A valine on one helix of the target, an R3H domain-containing protein, is the site's most distinctive residue: side chains from every helix of the starting minibinder converge on it.

Target sequence: MSETVQTAEAEESAETRSSASTEDLLVQEGDIAGDYLEQLLDVLDYDGDIDLDVEAGRAIVSIDGGEELEKLVGPRGTVLEALQELTRLAVQQETGTRSRLMLDIAQWREGRRTELKELGKSAAEKVLSTGEKVRLHPMTPFERKVVHDAVAAVKGTYSESEGEEPQRRVVVFRES

Starting binder, 65 residues: QSSSEKEKVIKELVEYYKIFLKLAENNEEFEDYFFPEDLIESIQELMEIFFESGFEEEVMKYLKQ

Here is the predicted structure of the unmutated complex.
Amino acid sequence: MSETVQTAEAEESAETRSSASTEDLLVQEGDIAGDYLEQLLDVLDYDGDIDLDVEAGRAIVSIDGGEELEKLVGPRGTVLEALQELTRLAVQQETGTRSRLMLDIAQWREGRRTELKELGKSAAEKVLSTGEKVRLHPMTPFERKVVHDAVAAVKGTYSESEGEEPQRRVVVFRES
Amino acid sequence: QSSSEKEKVIKELVEYYKIFLKLAENNEEFEDYFFPEDLIESIQELMEIFFESGFEEEVMKYLKQ
């Protein structure tokens, strides 16, 4: 009984200390990334407000509030992805540890996620009404997951990924 | 902010860019990685934004070093 209580207390204390240490590292990543990105915005003379958060084991860096920020997103988010990888490298050079930070600009990822959810729902509804499978355009693995989840939420449908990257896509089917 | 301070930021940006290109060319692991040639093109698009913002000479200077 006494050892069990001590073990539980030691386990709880170690878990708390470990969680706090992990969040401290993620806060540090966000601070480094934020400082780096503010310098980049300043060089470009772009307005933008940087918000830092920690969610799901990742530093989250969000830039919003500037009219020219869409240039940093680029066609289909290509510039945003490049900037995210560059920012991760800048953080890694300071911390010595790989970063999994997520960068969003002008709420593009939220808007893209919403768009993909609607796409999945619409494809599922079309499959239910016509009975014919629906093949969506190629998209990234993350984007395909958002679509798969949206299809799974529509009763009577399912979906699968087909093809090889970069041509891999979601296909939506009606359940028999 | 001064032109000298902006040039220091550009120099650091280019140095990180070079490191990143070497990592991508060597297929170093990237957790949220897409195809290397698409990433290289995307990085070039990013660098063009800095060119258009008036730092073409500074960027090219440090790229050549």

That valine, Val43, forms a hydrophobic patch with target Leu40 and Leu44. The binder also covers a helical stretch of the target bearing Val79, Leu83, Leu86 and Leu89. All structures and outcomes here are computed, so each verdict reflects a prediction and not a measurement. Each variant is made from the running best, initially the starting design, and all edits are to the binder.

## Variant 1: Tyr17Glu and Ser42Val

Tyr17Glu replaces a first-helix ring that grazes target Leu86, and Ser42Val enlarges a second-helix residue resting on target Thr78. Predicted affinity decreases sharply, and both edits are dropped. No reliable pose emerges. A charge beside leucine may be costly, or the branched valine may crowd Thr78.

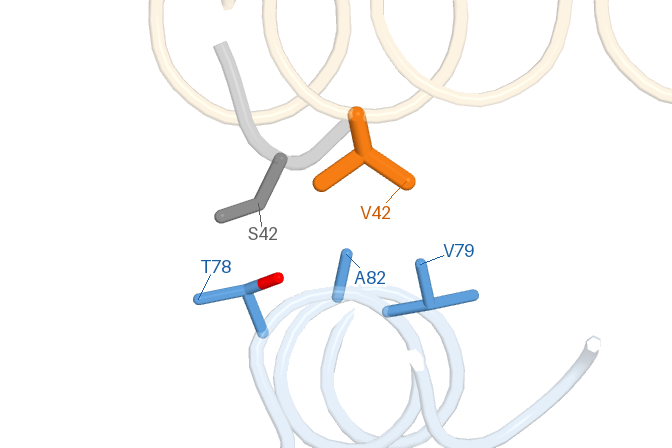
Ser42Val near target Thr78, Val79 and Ala82, with the old side chain gray, the new one orange and target residues blue. In every panel, a dashed line is a polar contact in that particular model; a bond that most other predictions lack is treated as absent in the text.

## Variant 2: Val9Glu and Glu31Asp

Val9Glu alters a residue lying against target Gln39 and Val43, while Glu31Asp shortens a loop residue with no lasting contact. Computed binding goes far down, so the starting design stays. The binder's placement becomes uncertain, plausibly because glutamate would have to shed water to sit against Val43.

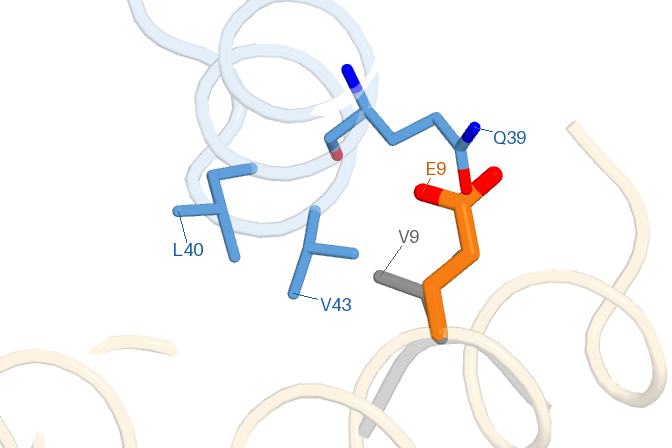
Val9Glu, overlaid on the earlier pose, beside target Gln39, Leu40 and Val43.

## Variant 3: Phe20Glu and Asp32Glu

Phe20Glu removes a ring covering target Glu85, Leu86 and Leu89. Asp32Glu lengthens the loop residue that forms a salt bridge with target Arg88. Predicted affinity decreases, and neither edit is kept. The new contacts cannot be trusted, but an acid seems ill suited to leucines and another acid, and the salt bridge may suffer too.

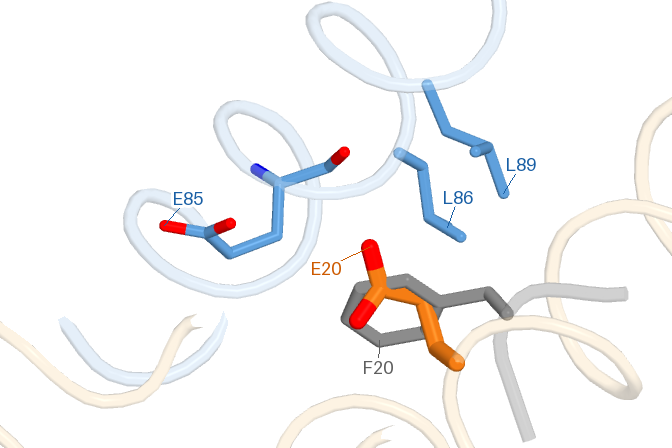
Phe20Glu with target Glu85, Leu86 and Leu89.

## Variant 4: Phe30Arg, Glu41Lys and Ile49Val

Ile49Val trims a second-helix side chain touching target Leu44, while Phe30Arg and Glu41Lys change residues without steady contacts. Computed binding goes up, making this the running best. Val49 meets both Leu44 and Tyr46 of the target, and binder Leu46 picks up target Ala82. The smaller residue may let the helix settle better. Arg30 and Lys41 find no steady partner, though their charge could favor this acidic target from a distance.

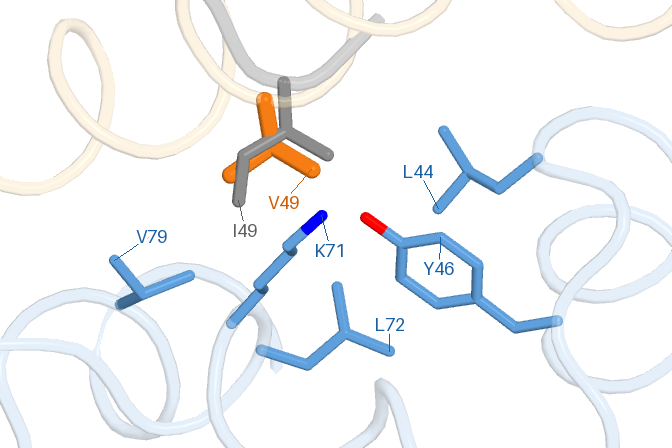
Ile49Val among target Leu44, Tyr46, Lys71, Leu72 and Val79.

## Variant 5: Tyr16Val, Glu29Asp and Asp32Asn

Tyr16Val shrinks a first-helix residue nestled against target Tyr36, Ala90 and Gln93. Glu29Asp shortens one that brushes target Arg98, and Asp32Asn neutralizes the partner of target Arg88. The result is a large decrease in predicted affinity, and the edits are discarded. There is no dependable pose. Valine probably cannot span the tyrosine's space, and the lost charge may add to the cost.

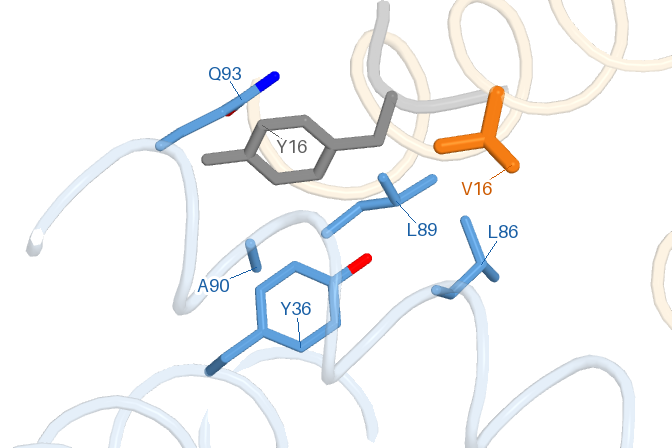
Tyr16Val facing target Tyr36, Leu89, Ala90 and Gln93.

## Variant 6: Asp32Glu and Pro36Val

Asp32Glu extends the acid paired with target Arg88, and Pro36Val replaces a proline at the start of the second helix that makes no steady contact. Computed binding goes down steeply, leaving the running best unchanged. Glu32 loses the salt bridge and only skims target Arg98, while binder Ser42 gains a hydrogen bond to the backbone of target Thr78. The bridge may depend on length as well as charge, or the proline may help shape the adjoining loop.

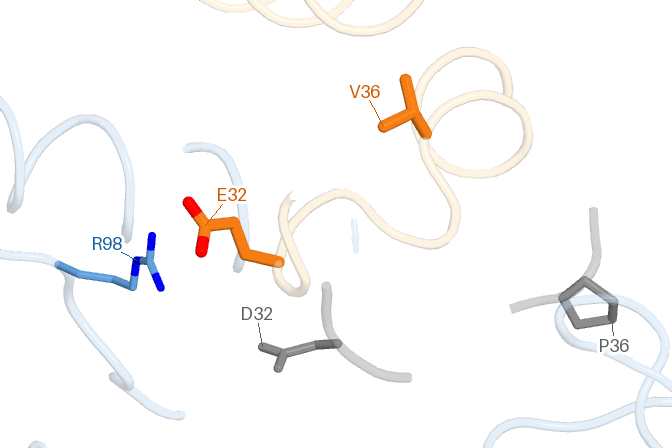
Asp32Glu and Pro36Val with target Arg98, the old binder overlaid on the new pose.

## Variant 7: Ile19Arg and Phe50His

Ile19Arg puts a charge where the first helix leans on target Leu89. Phe50His changes the second-helix ring set against target Leu40 and Leu44. Predicted affinity decreases greatly, and the pair is set aside. The binder has no clear placement, perhaps because both edits bring polar groups onto leucine surfaces.

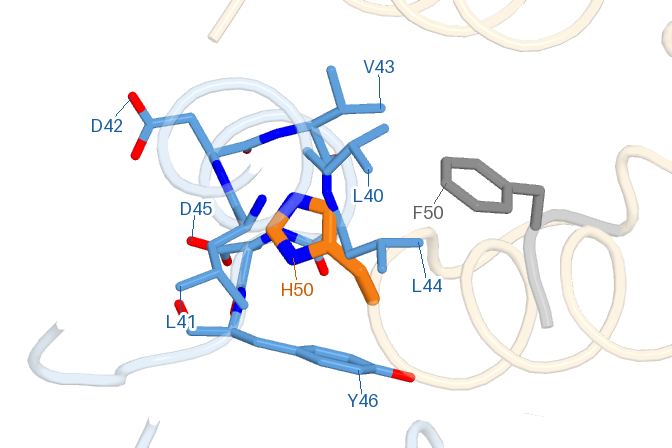
Phe50His, overlaid on the earlier pose, near target Leu40, Val43 and Leu44.

## Variant 8: Tyr16His, Glu37Asp and Leu46Gln

Tyr16His changes the ring beside target Tyr36, Ala90 and Gln93, and Leu46Gln changes the residue over target Val79, Ala82 and Leu83. Glu37Asp involves no steady contact. Computed binding goes down by a wide margin, so none is retained. With no trustworthy pose, a likely reading is that histidine covers less surface and glutamine's amide lacks partners among nonpolar neighbors.

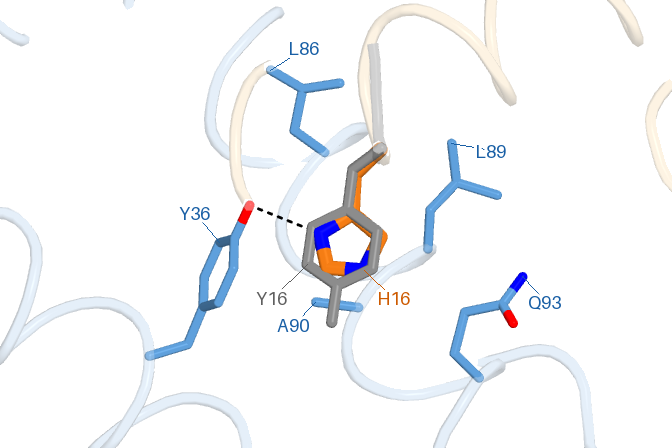
Tyr16His beside target Tyr36, Leu89, Ala90 and Gln93.

## Variant 9: Glu29Asp and Phe35Tyr

Glu29Asp shortens the acid that grazes target Arg98, and Phe35Tyr adds a hydroxyl to a loop ring without a regular partner. Predicted affinity is essentially unchanged, and the running best stands. Asp29 has no steady contact, while Tyr35 reaches target Glu165. Binder Val9 and Leu13 gain target Leu40 and Leu86, respectively. The contacts do not explain why these additions bring no benefit.

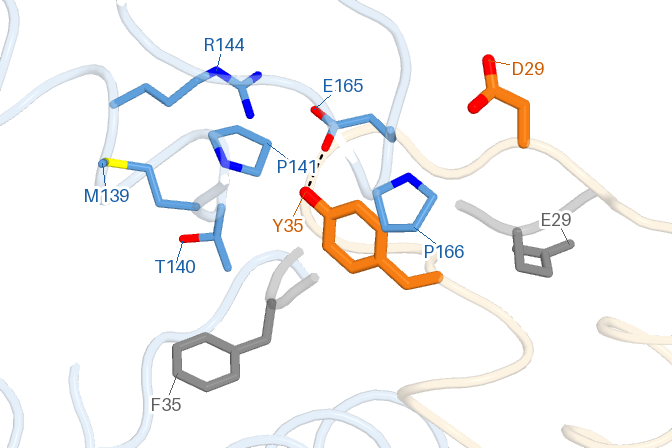
Phe35Tyr and Glu29Asp with target Pro141, Glu165 and Pro166, the old binder overlaid on the new pose.

## Variant 10: Val9Met and Glu31Ile

Val9Met lengthens the residue on target Gln39 and Val43. Glu31Ile removes an acid that, in the running best, forms a salt bridge with target Arg100. Computed binding goes down markedly, and both edits are left behind. The pose is unresolved. Methionine may be too long for this spot, or the missing salt bridge may matter.

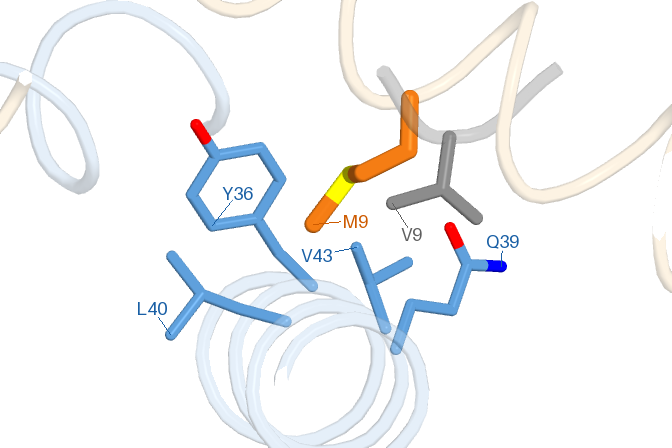
Val9Met near target Tyr36, Gln39, Leu40 and Val43.

## Variant 11: Tyr17Trp and Ser42Gly

Tyr17Trp enlarges the ring that just reaches target Leu86, while Ser42Gly removes the side chain resting on target Thr78. Predicted affinity increases greatly, and this becomes the running best. Trp17 now presses against Leu86, and Gly42 lightly touches target Thr78, Val79 and Ala82. Binder Lys6 gains a salt bridge with target Asp45, and binder Leu13 and Glu45 meet target Tyr36 and Pro75, respectively, although binder Leu46 loses target Ala82.

The indole may fill a gap while glycine makes room for the second helix. Both ideas fit the loss with glutamate and valine at these positions, but the two edits' shares cannot be separated.

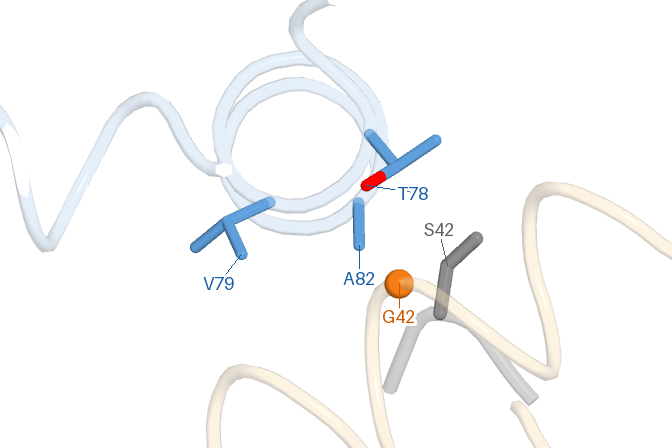
Ser42Gly opposite target Thr78, Val79 and Ala82.

## Variant 12: Lys8Asp, Ile10Val and Leu46Phe

Lys8Asp reverses a charge with no steady partner, Ile10Val trims a contact with target Val43, and Leu46Phe enlarges the residue on target Val79 and Leu83. Computed binding goes down, so the edits are not adopted. Phe46 additionally reaches target Leu40, Leu72 and Leu86, but Val10 scarcely meets Val43, and binder Lys6 loses its bridge to target Asp45. The ring may gain its contacts at the expense of the first helix, which the other edits could also loosen.

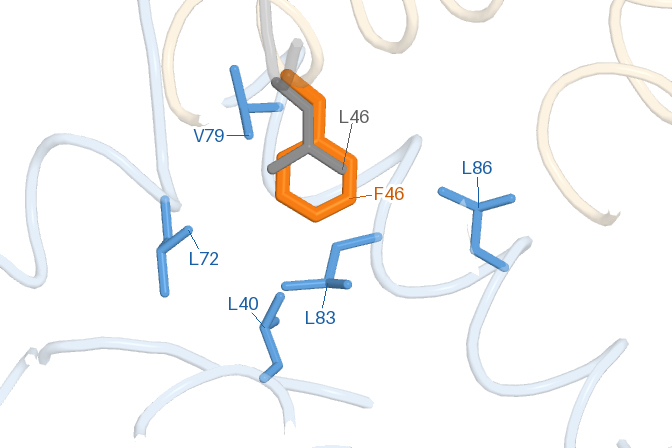
Leu46Phe among target Leu40, Leu72, Val79, Leu83 and Leu86.

## Variant 13: Phe20Val and Leu39Met

Phe20Val shrinks the residue on target Glu85 and Leu86, and Leu39Met changes a second-helix neighbor of the same Glu85. Predicted affinity increases, and both edits join the running best. Val20 retains Leu86, while Met39 stretches across target Glu81, Ala82 and Glu85. Flexible methionine may follow this surface better. Valine, unlike the earlier glutamate, keeps position 20 nonpolar, which may suffice now that binder Trp17 also covers Leu86.

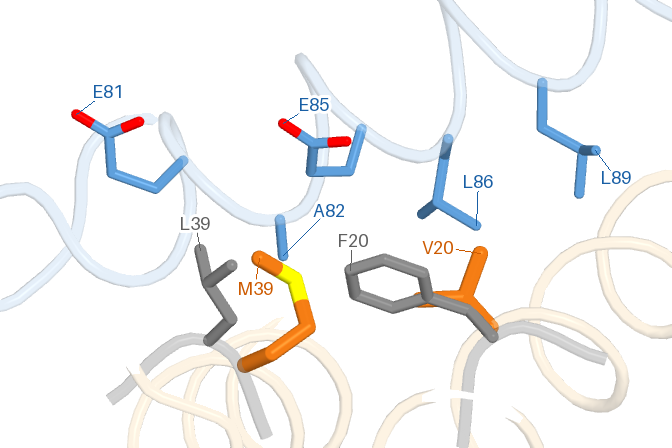
Leu39Met and Phe20Val with target Glu81, Ala82, Glu85, Leu86 and Leu89.

## Variant 14: Glu12Ala and Phe50Leu

Glu12Ala removes an acid that brushes target Gln39, and Phe50Leu replaces the ring spanning target Leu40, Val43 and Leu44. Computed binding goes far down, and the variant is dropped. Ala12 has no steady contact, and Leu50 keeps only Leu44. Binder Lys6 loses a hydrogen bond to the Val43 backbone, and binder Phe35 leaves target Pro166. Leucine probably underfills the hydrophobic patch, with effects that spread across the interface.

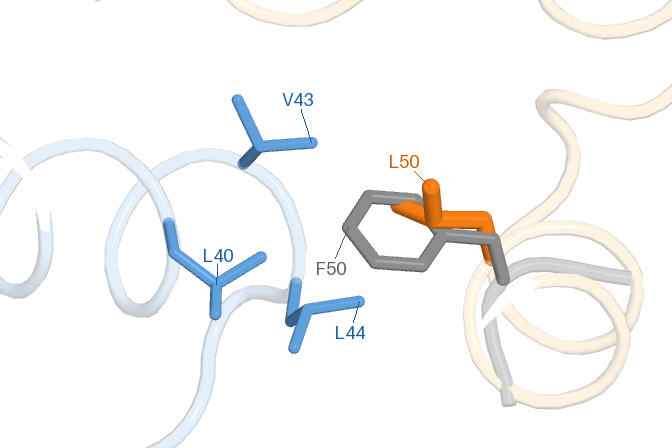
Phe50Leu against target Leu40, Val43 and Leu44.

## Variant 15: Val9Ile and Phe50Trp

Val9Ile adds bulk against target Gln39 and Val43, as Phe50Trp does against target Leu40, Val43 and Leu44. Predicted affinity decreases steeply, and neither is carried forward. No convincing complex is predicted. Both residues remain hydrophobic, so crowding around Val43 is a plausible cause.

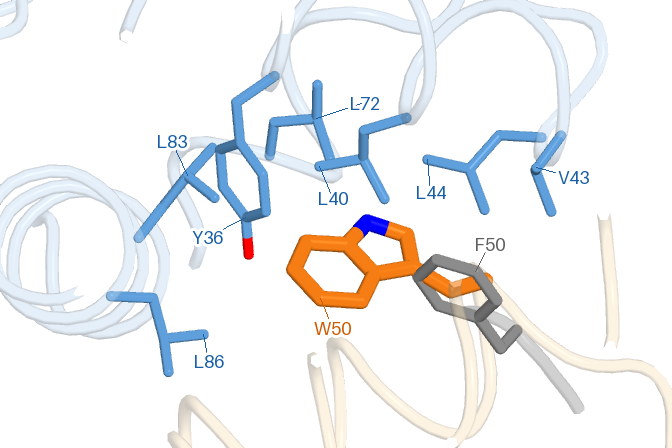
Phe50Trp amid target Leu40, Val43, Leu44, Leu72 and Leu83.

## Variant 16: Tyr16Val, Trp17Tyr and Phe50His

Tyr16Val removes the ring on target Tyr36, Leu89, Ala90 and Gln93. Trp17Tyr restores the original residue by target Leu86, and Phe50His alters the cover of target Leu40, Val43 and Leu44. Computed binding goes down heavily, and the running best holds. The pose is uncertain. Each edit gives up nonpolar surface, so any of them could contribute.

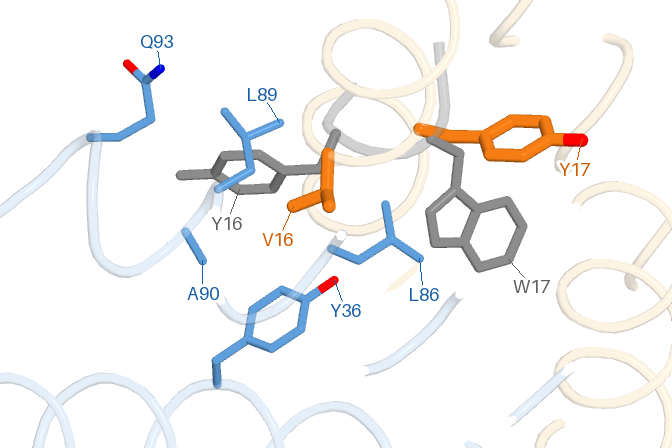
Tyr16Val and Trp17Tyr, overlaid on the earlier pose, with target Tyr36, Leu86, Leu89 and Gln93.

## Variant 17: Phe34Tyr and Phe50His

Phe34Tyr modifies a loop ring that skims target Pro141, and Phe50His again changes the residue over target Leu40, Val43 and Leu44. A large decrease in predicted affinity follows, and the edits are discarded. The binder cannot be placed reliably. Histidine is the likelier cause, since every variant containing it loses heavily, though it is never tested alone.

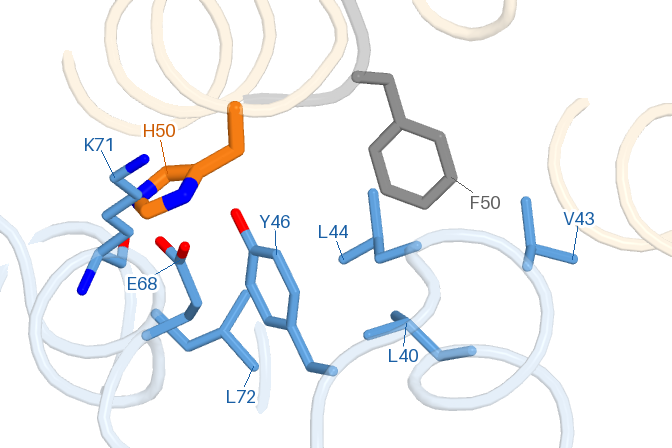
Phe50His, overlaid on the earlier pose, by target Leu40, Val43, Leu44 and Tyr46.

## Variant 18: Ile43Ser and Phe55Leu

Ile43Ser changes a second-helix residue in light contact with target Ala82, and Phe55Leu replaces the third-helix ring on target Val43. Computed binding goes down, so neither is kept. Both positions retain their contacts. Binder Val20 and Phe34 gain target Glu85 and Glu81, respectively, but binder Lys6 loses its hydrogen bond to the Val43 backbone. The smaller side chains may support the binder's helices less well and let them shift.

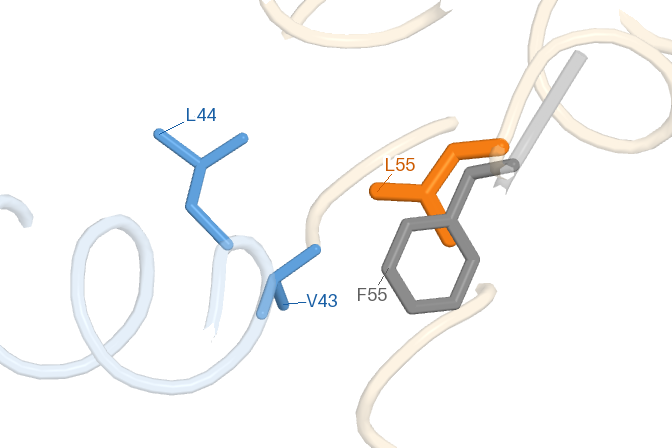
Phe55Leu next to target Val43 and Leu44.

## The resulting design

The overall best is variant 13, whose predicted affinity is far above that of the start and whose interface is modelled with confidence. It carries Tyr17Trp, Phe20Val, Phe30Arg, Leu39Met, Glu41Lys, Ser42Gly and Ile49Val.

Final sequence: QSSSEKEKVIKELVEYWKIVLKLAENNEEREDYFFPEDMIKGIQELMEVFFESGFEEEVMKYLKQ

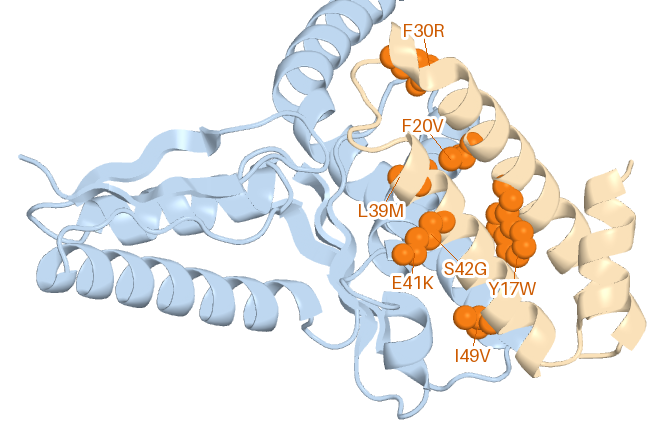
The final complex, with the target pale blue, the binder pale orange and side chains that differ from the start as orange spheres.

## What this target wants

The predictions favor a hydrophobic face with closely matched side-chain sizes, although every variant combines edits and the preference at any one position is an inference. Around target Leu40, Val43 and Leu44, they favor phenylalanine at binder position 50, supported by Val9, Ile10, Val49 and Phe55, with Lys6 hydrogen bonding to the target backbone. Binder Tyr16 supplies a large ring by target Tyr36 and Ala90, flanked by nonpolar Leu13 and Ile19 of the binder.

Target Leu86 appears best served by tryptophan at binder position 17, with valine sufficient at 20. On the binder's second helix, the favored combination is flexible Met39, minimal Gly42 and aliphatic Leu46, with Glu45 hydrogen bonding to target Thr78.

The predictions argue against charged or more polar replacements on this face, against histidine, leucine or tryptophan at 50, and against extra bulk at 9 or 46, even when it adds contacts. Binder Asp32 is also best left alone: every variant changing it loses computed binding, although its salt bridge is not among the final contacts.